The target was a hydrolase of the haloacid dehalogenase (HAD) superfamily from Bacillaceae. Its site combined a helical surface rich in aromatic and aliphatic side chains with a stretch of polar and charged loops. The starting minibinder, 83 residues long, lay across this site with three helices and a C-terminal loop.

Target sequence: MIFFDIDRTLLDYDYAEREGILAFFRTNSIFSFTPQQSIETWKQLSEKYFKKFLANEMSFQEQKRARMMDLFKKVEMNLTEQEADDQFEVYLSLYQKNWKVYPDVVEVLNKLKRRNFPLGVISNGDYQQQVKKLERIGVETYFDCVITSSEVGAAKPDKSIFLEACSQIKIAPKSSYYIGDRLETDALGSHLAGMTGIWLNRKNSQQSHPEIITIRSLKELLNILP

Starting binder sequence: MSEEEKVREEFMKILERLIKELEDYEETNELSKSEKALKDFLEAVYKYLEENPDLKNHKEIVKEFLEELRRMFMNFDLSFLKK

Co-folded model of the target and the binder:
């Protein structure tokens, strides 16, 4: 059994975020920013205000509103709180419309199915939301099961979610693989549960772990599996 | 206290605060499935850090967990945060 994460493994989160930001600024022609200025401004404001939330200086809702109010004030518009909320919803919709798979995903999933590997998903999140992601990116039908932390009552990196996933399909952890983009949460978490954890290092991070198999694309998975 | 230990402890305080906010909300409300998923993540990360105080790469580990947390806050419908 081969299990996958969704975000940054199957779904290109960074693309969706980037294109959502760019679409947001195109929708709001009042901003005369280049694409690069749009990305930089958005990320700087997001970082600034999320840090205030983490430091308990703002509530989460206050920091969401503050980033939008700060953004529009740069072009001399003073948003109300409701208008700031509405603008965030515009962004969120544009982000979700840009959900897509990485280029290697469909080819590799097809090849694994042809080799008669059962495929599954283990993901932190809500079951209905995660299935909807898989449906929207066009890969839901590849997976024989979708295991989420909301259904199990435990989240990655807790080994309980990995053990429960293997138990539900009646396979020993040592006979299962888990592929994810996060070294600690995915690869090491599944490894500690007795699975073969594989770190998908798409960004070519310099980190490593001596007991963890590292790949740089899903295509490399085809050479590792028996 | 090393910089790595400070990063770990500061992040654990953030986790404790967020868990408590969810617990306080839960006293008078039922958590949505998304809120339960968030709480489960916060608790799993807290336990992981509590059980591993001597890791040499806490900055990278905390960065990894913060990015996932940011995605959850961005993508989940979290009623306890809409006060």
């Amino acid at each position: 059994m081969i299990f996958f994460d969704i975000d940054r493994t199957l779904l290109d989160y960074d693309y969706a975020e980037r294109e959502g930001i760019l679409a947001f600024f195109r929708t709001n022609s009042i901003f005369s920013f280049t694409p690069q200025q749009s990305i930089e401004t958005w990320k700087q404001l997001s970082e600034k205000y999320f840090k205030k939330f983490l430091a308990n200086e703002m509530s989460f809702q206050e920091q969401k509103r503050a980033r939008m109010m700060d953004l529009f004030k740069k072009v001399e518009m003073n948003l109300t709180e409701q208008e700031a909320d509405d603008q965030f919803e515009v962004y969120l919709s544009l982000y979700q419309k840009n959900w897509k798979v990485y280029p290697d995903v469909v080819e590799v999933l097809n090849k694994l199915k042809r080799r008669n590997f059962p495929l599954g998903v283990i993901s932190n999140g809500d079951y209905q939301q995660q299935v909807k992601k898989l449906e929207r990116i066009g890969v839901e039908t590849y997976f024989d099961c979708v295991i989420t932390s909301s259904e199990v009552g435990a989240a990655k990196p807790d080994k309980s979610i990995f053990l429960e996933a293997c138990s539900q399909i009646k396979i020993a952890p040592k006979s299962s693989y888990y592929i994810g983009d996060r070294l600690e949460t995915d690869a090491l978490g599944s490894h500690l549960a007795g699975m073969t954890g594989i770190w998908l290092n798409r960004k070519n991070s310099q980190q490593s772990h001596p007991e963890i198999i590292t790949i740089r694309s899903l295509k490399e998975l085809l050479n590792i599996l028996p | 206290m090393s910089e790595e230990e400070k990063v770990r402890e500061e992040f654990m305080k953030i986790l404790e605060r967020l868990i408590k906010e969810l617990e306080d909300y839960e006293e008078t409300n039922e958590l949505s499935k998304s809120e339960k998923a968030l709480k489960d993540f916060l608790e799993a990360v807290y336990k992981y850090l509590e059980e591993n105080p001597d890791l040499k790469n806490h900055k990278e580990i905390v960065k990894e967990f913060l990015e996932e947390l940011r995605r959850m806050f961005m993508n989940f419908d979290l009623s306890f945060l809409k006060k």

All structures were modelled, and every verdict on binding was a prediction drawn from those models, not a measurement. Each mutant was built on and compared with the template, the best binder so far.

Leu81Met altered a residue in the binder's C-terminal loop that rested on target Phe60. The mutation was predicted to be harmless. Methionine kept that contact and also reached target Phe53, so one flexible hydrophobic side chain apparently served as well as another.

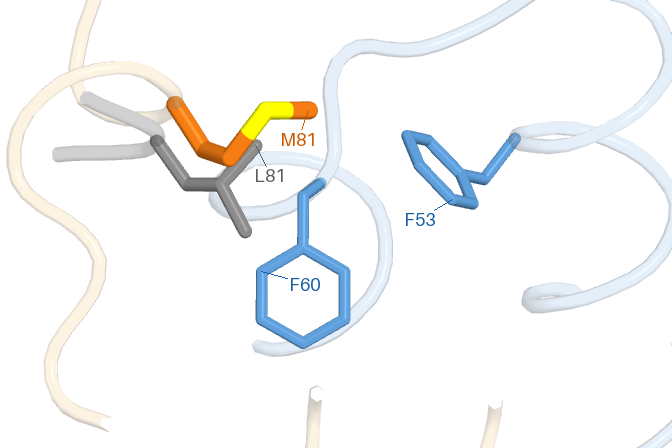
Leu81Met beside target Phe53 and Phe60, with the old side chain gray, the new one orange and target residues blue. In every panel, a dashed line is a polar contact in that particular model; the text goes by what most predictions agree on, which may be fewer bonds.

Ile61Thr/Phe73Val shrank two side chains of helix 3, where isoleucine had touched target Glu184 and phenylalanine had nestled among target Phe50, Phe53 and Phe60. The mutant ranked level with the template. Threonine still met Glu184, while valine gave up only Phe53. A smaller nonpolar group seemed sufficient for this aromatic cluster.

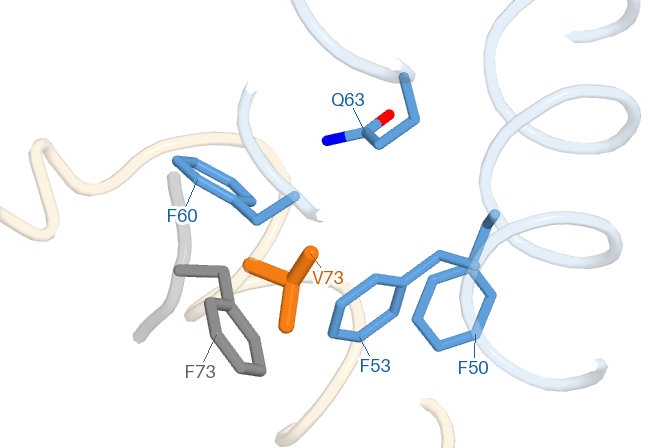
Phe73Val with target Phe50, Phe53, Phe60 and Gln63.

In Ile14Phe/Phe65Met, the original residues lay against target Leu54 (from helix 1) and Pro157 (from helix 3), respectively. This pair underperformed in silico. The new phenylalanine added target Phe53, but methionine left Pro157 and only grazed target Thr185, whose hydrogen bond with binder Glu64 disappeared. Loosening beside these loops was a plausible cause, although neither mutation was tested alone.

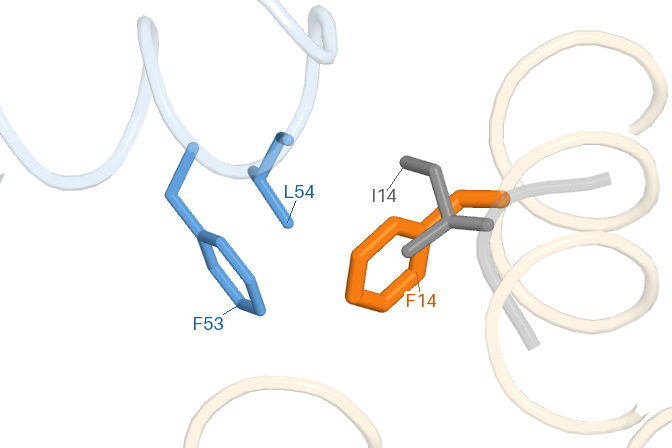
Ile14Phe with target Phe53 and Leu54.

Leu18Trp enlarged a helix 1 residue that leaned on target Phe53. The model predicted it to be tolerated. Tryptophan covered both Phe53 and target Leu54, but binder Ile14 lost Leu54 and binder Arg17 lost its hydrogen bond to the Phe53 backbone. The indole probably gained about as much as its neighbours surrendered.

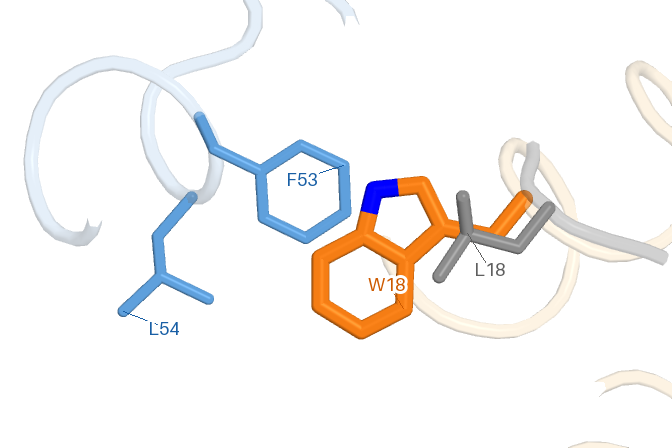
Leu18Trp with target Phe53 and Leu54.

Tyr48Glu/Phe73Asn replaced the phenylalanine in the aromatic cluster together with a helix 2 tyrosine that touched target Pro157 and hydrogen-bonded to target Glu184. The combination was predicted to be harmful. Glutamate kept Pro157 but lost the hydrogen bond, while asparagine abandoned target Phe50 and Phe53 and bonded to target Gln63 and Lys64. Either an acid near Glu184 or an amide among aromatic rings could have been responsible.

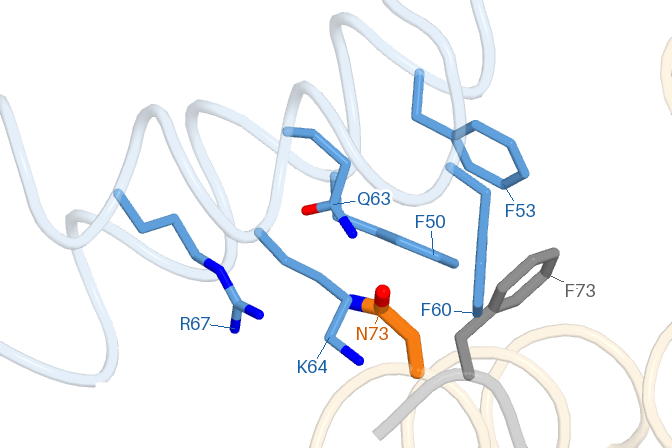
Phe73Asn with target Phe50, Phe53, Phe60, Gln63, Lys64 and Arg67.

Asp77Gly removed a binder loop side chain that merely brushed target Gln129. It was expected neither to help nor to hurt. Glycine made no lasting contact, suggesting that the aspartate had contributed little.

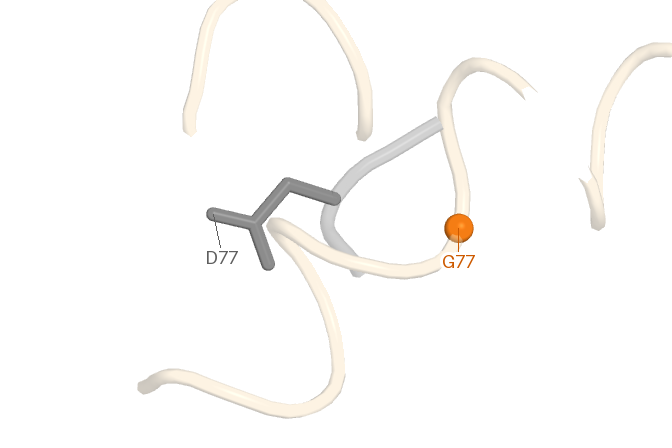
Asp77Gly, with the old binder overlaid on the new pose and no target residue near enough to draw.

Ala44Tyr/Phe73Arg changed a helix 2 alanine that sat against target Ala155, and again the phenylalanine of the cluster. The mutant ranked far lower. Tyrosine lay on target Pro157 and Asp158 instead, and arginine retained only target Phe60. Helix 2 also lost contacts with target Gly125, Asp126 and Gly153 and found others nearby. Bulk in a close-fitting spot, charge in a nonpolar one, or both may have unsettled the interface.

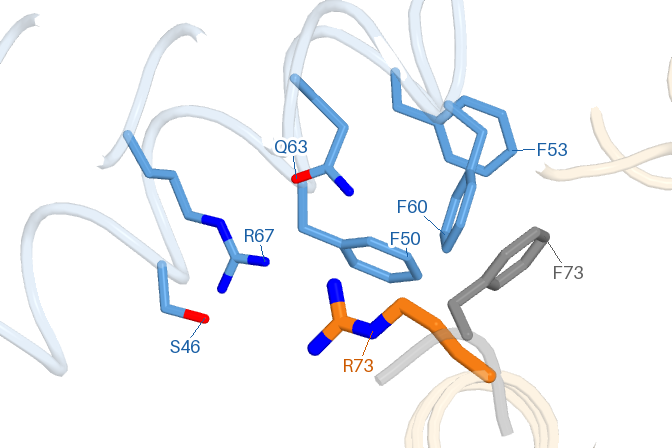
Phe73Arg with target Ser46, Phe50, Phe53, Phe60, Gln63 and Arg67.

Glu68Thr/Asn75Phe acted on helix 3. The glutamate had hydrogen-bonded to target Asn124 and formed a salt bridge with target Arg182, while the asparagine skimmed target Tyr95 and Gln129. In silico, the mutant matched the template. Neither new side chain engaged the target firmly, but the binder shifted, and a new salt bridge from its Lys33 to target Asp126 may have offset the losses.

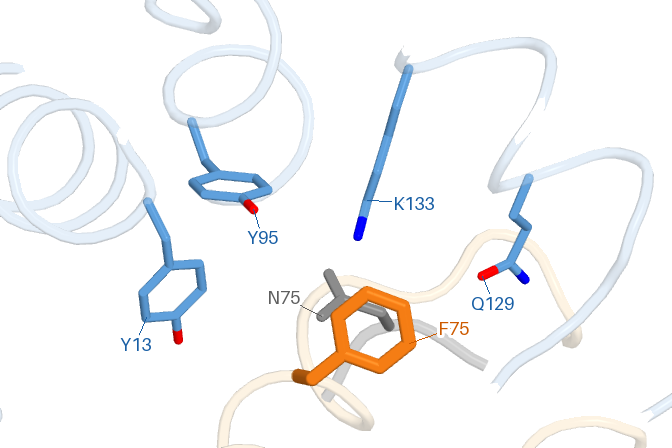
Asn75Phe with target Tyr13, Tyr95, Gln129 and Lys133.

Met74Ile put a branched side chain into helix 3, where methionine had reached target Phe88. The ranking was essentially unchanged. Isoleucine made only glancing contact with target Tyr13 and Leu92, so the Phe88 contact appeared dispensable.

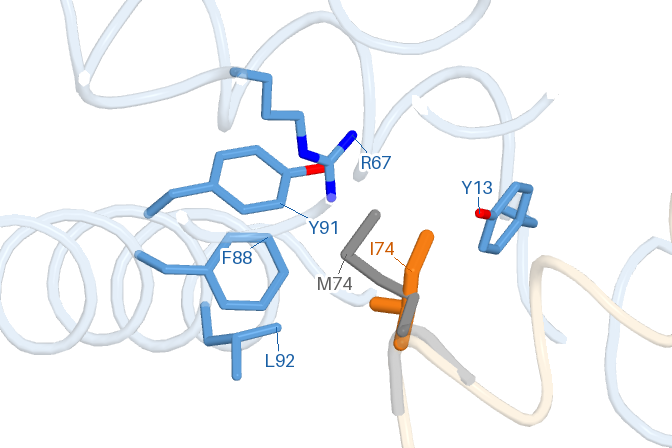
Met74Ile with target Tyr13, Arg67, Phe88, Tyr91 and Leu92.

Glu60Tyr/Ile61Asn replaced adjacent helix 3 residues that touched target Gln207 and Glu184, respectively. Together they were predicted to be severely damaging. Asparagine stayed on Glu184, bonding to it through its own backbone, but tyrosine left Gln207 and found little else. The binder moved and lost contacts as distant as target Leu54, Phe88 and Asp126, which suggested a disturbance of the whole fit.

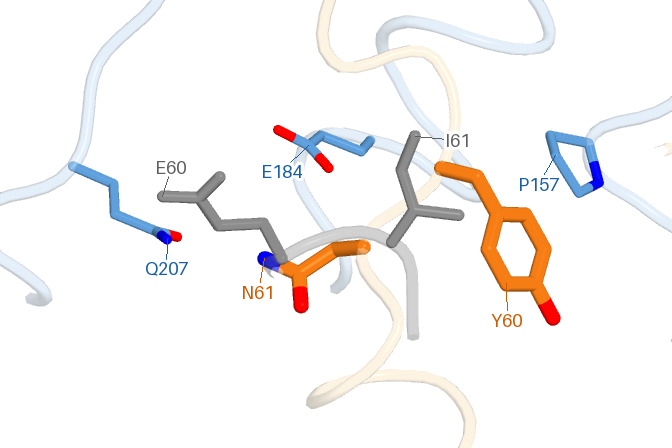
Glu60Tyr/Ile61Asn with target Pro157, Glu184 and Gln207, the old binder overlaid on the new pose.

Asp77Asn neutralized the loop aspartate at the fringe of target Gln129. This was predicted to be harmless. Like glycine, asparagine found no steady partner, and although some contacts rearranged elsewhere, the charge here seemed unimportant.

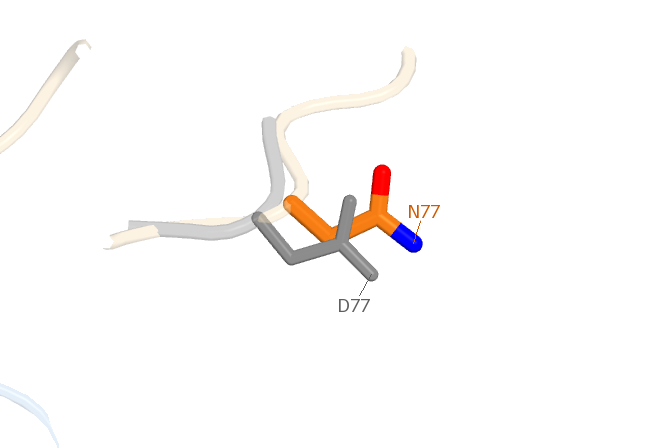
Asp77Asn, with no target residue near enough to draw.

Arg71Ser/Leu81Glu changed the loop leucine on target Phe60 and an arginine in helix 3. That arginine had touched target Tyr13 and formed a salt bridge with target Asp7, but also lay close to the like charges of target Arg8 and Arg182. The mutant outperformed the template in silico and replaced it. Serine hydrogen-bonded to Arg8, and glutamate lay against target Ser59 and Phe60, bonding to the latter's backbone. Binder Asn75 also gained a hydrogen bond to Tyr13. Relief of charge repulsion was a likely contributor, though the two mutations could not be credited separately.

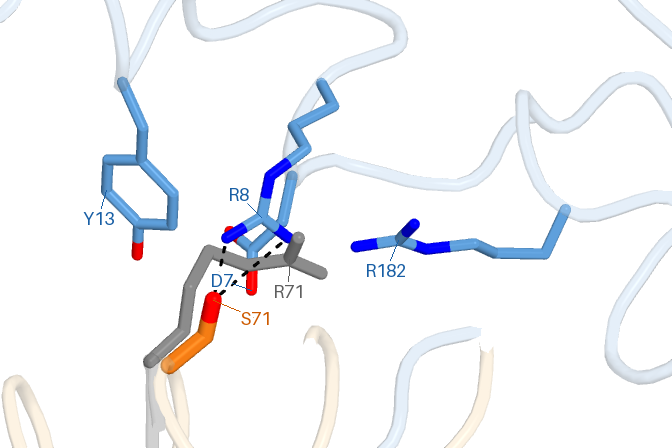
Arg71Ser with target Asp7, Arg8, Tyr13 and Arg182.

Met74Tyr was made on this new template, in which the methionine contacted target Phe88, Tyr91 and Tyr95. It ranked neither higher nor lower. Tyrosine kept Phe88, reached target Phe60 and hydrogen-bonded to target Gln63 and Arg67. Binder Arg17 and Asn75 lost hydrogen bonds, however, so the exchange was apparently even.

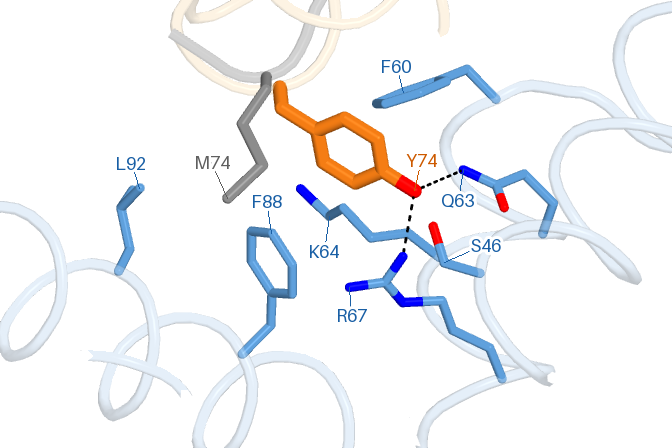
Met74Tyr with target Ser46, Phe60, Gln63, Lys64, Arg67, Phe88 and Leu92.

Ser71Tyr replaced the serine that hydrogen-bonded to target Arg8. The mutation was predicted to be advantageous, and this mutant became the template. Tyrosine lay against target Asp7 and Tyr13 and hydrogen-bonded to Asp7, while binder Glu68 gained a salt bridge with Arg8. The neutral ring probably recovered the reach of the original arginine without bringing positive charge near the target's arginines.

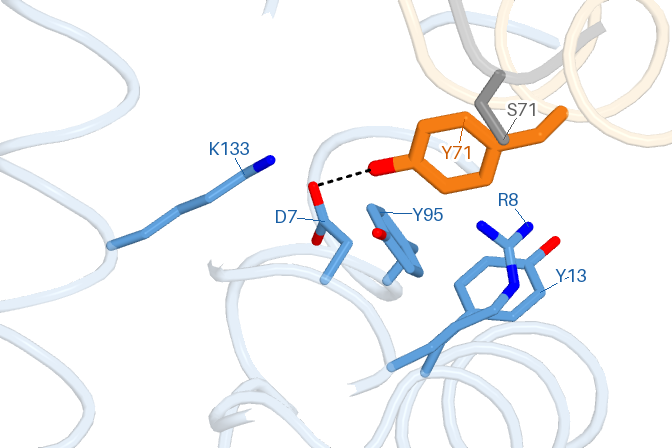
Ser71Tyr with target Asp7, Arg8, Tyr13, Tyr95 and Lys133.

In Arg17Thr/Leu78Trp, the helix 1 arginine had hydrogen-bonded to target Asn56 and the Phe53 backbone. The loop leucine had rested on target Phe60, its backbone bonded to target Lys64. These mutations were expected to hurt. Threonine scarcely reached Asn56, tryptophan held no stable contact, and the salt bridge from binder Glu68 to target Arg8 vanished. Either lost attachment could have accounted for the decline.

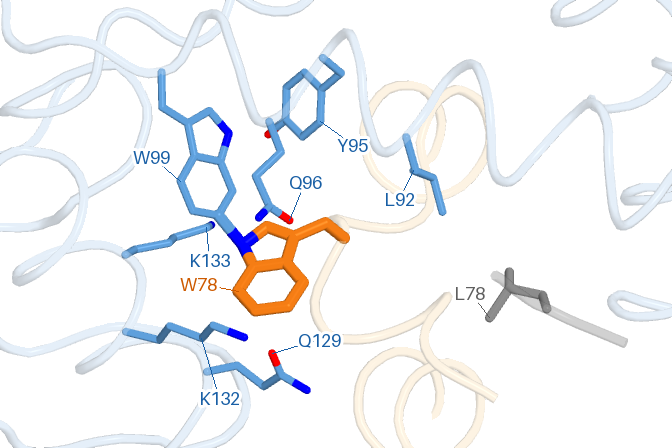
Leu78Trp with target Leu92, Tyr95, Gln96, Trp99, Gln129, Lys132 and Lys133, the old binder overlaid on the new pose.

Phe41His/Arg70Trp altered a helix 2 phenylalanine in light contact with target Asn124, Ala155 and Lys156, and a helix 3 arginine lying on target Phe50. The mutant ranked lower. Histidine hydrogen-bonded to Asn124 and the Lys156 backbone, and tryptophan covered Phe50 and target Ser46. Yet binder Leu66 lost Phe50 and binder Arg17 lost its bond to target Asn56. The new contacts may have come at the expense of established ones, but they did not clearly explain the result.

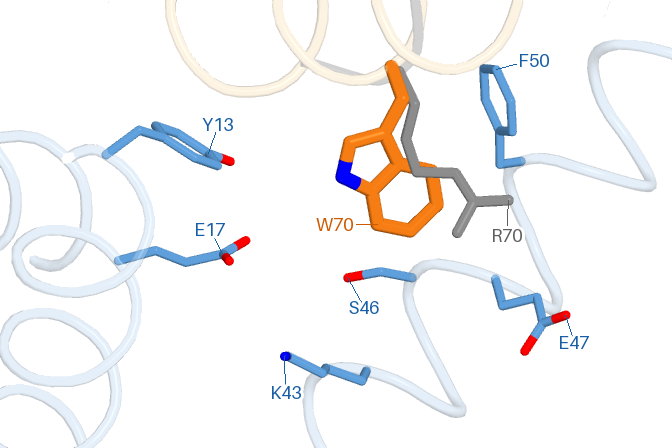
Arg70Trp with target Tyr13, Glu17, Lys43, Ser46, Glu47 and Phe50.

Glu67Leu removed a helix 3 salt bridge with target Arg182. It was predicted to be tolerated. Leucine settled against target Arg8, and binder Glu68 regained its hydrogen bond to target Asn124, perhaps compensating for the lost charge pair.

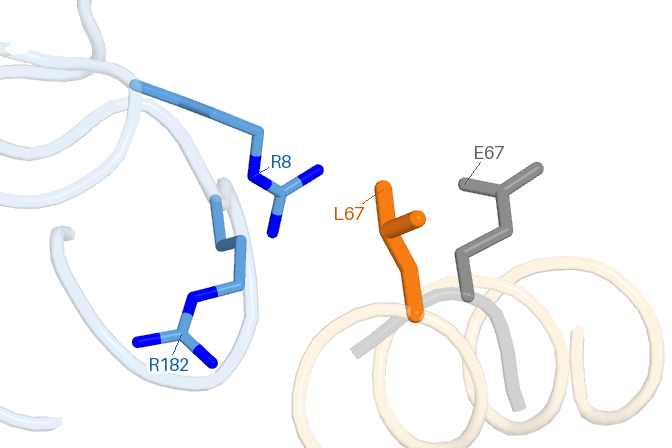
Glu67Leu with target Arg8 and Arg182.

The best design was therefore the template carrying Arg71Tyr/Leu81Glu, reached by way of Ser71. It outperformed the starting binder in silico, and its interface was modelled with confidence.

Final binder sequence: MSEEEKVREEFMKILERLIKELEDYEETNELSKSEKALKDFLEAVYKYLEENPDLKNHKEIVKEFLEELRYMFMNFDLSFEKK

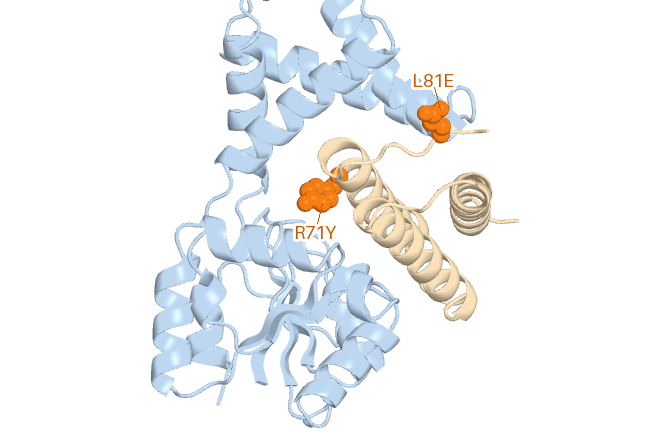
The final complex, with the target pale blue, the binder pale orange and side chains that differ from the start as orange spheres.

Overall, the predictions favored a neutral side chain at binder position 71, with tyrosine best among those tried, meeting target Asp7 and Tyr13 without repelling Arg8 and Arg182. Glu81 accompanied the first gain but was never tested alone. The target's patch of Phe50, Phe53, Leu54 and Phe60 was covered by nonpolar binder residues at 14, 18, 66, 73 and 78, with Arg17 bonding at its edge. On the loop side, binder Tyr48 and Glu64 hydrogen-bonded to target Glu184, Phe65 covered target Pro157, and Ala44 fitted against target Ala155. Binder Glu67 and Glu68 paired with the target's arginines, though each could be replaced, and positions 74 and 77 were permissive.

The models argued against polar or charged residues at binder position 73, bulk at 44, 70 or 78, and replacements that gave up the contacts of Arg17, Tyr48, Glu60 or Phe65. All of these warnings came from double mutants, so they marked risky positions without assigning individual blame.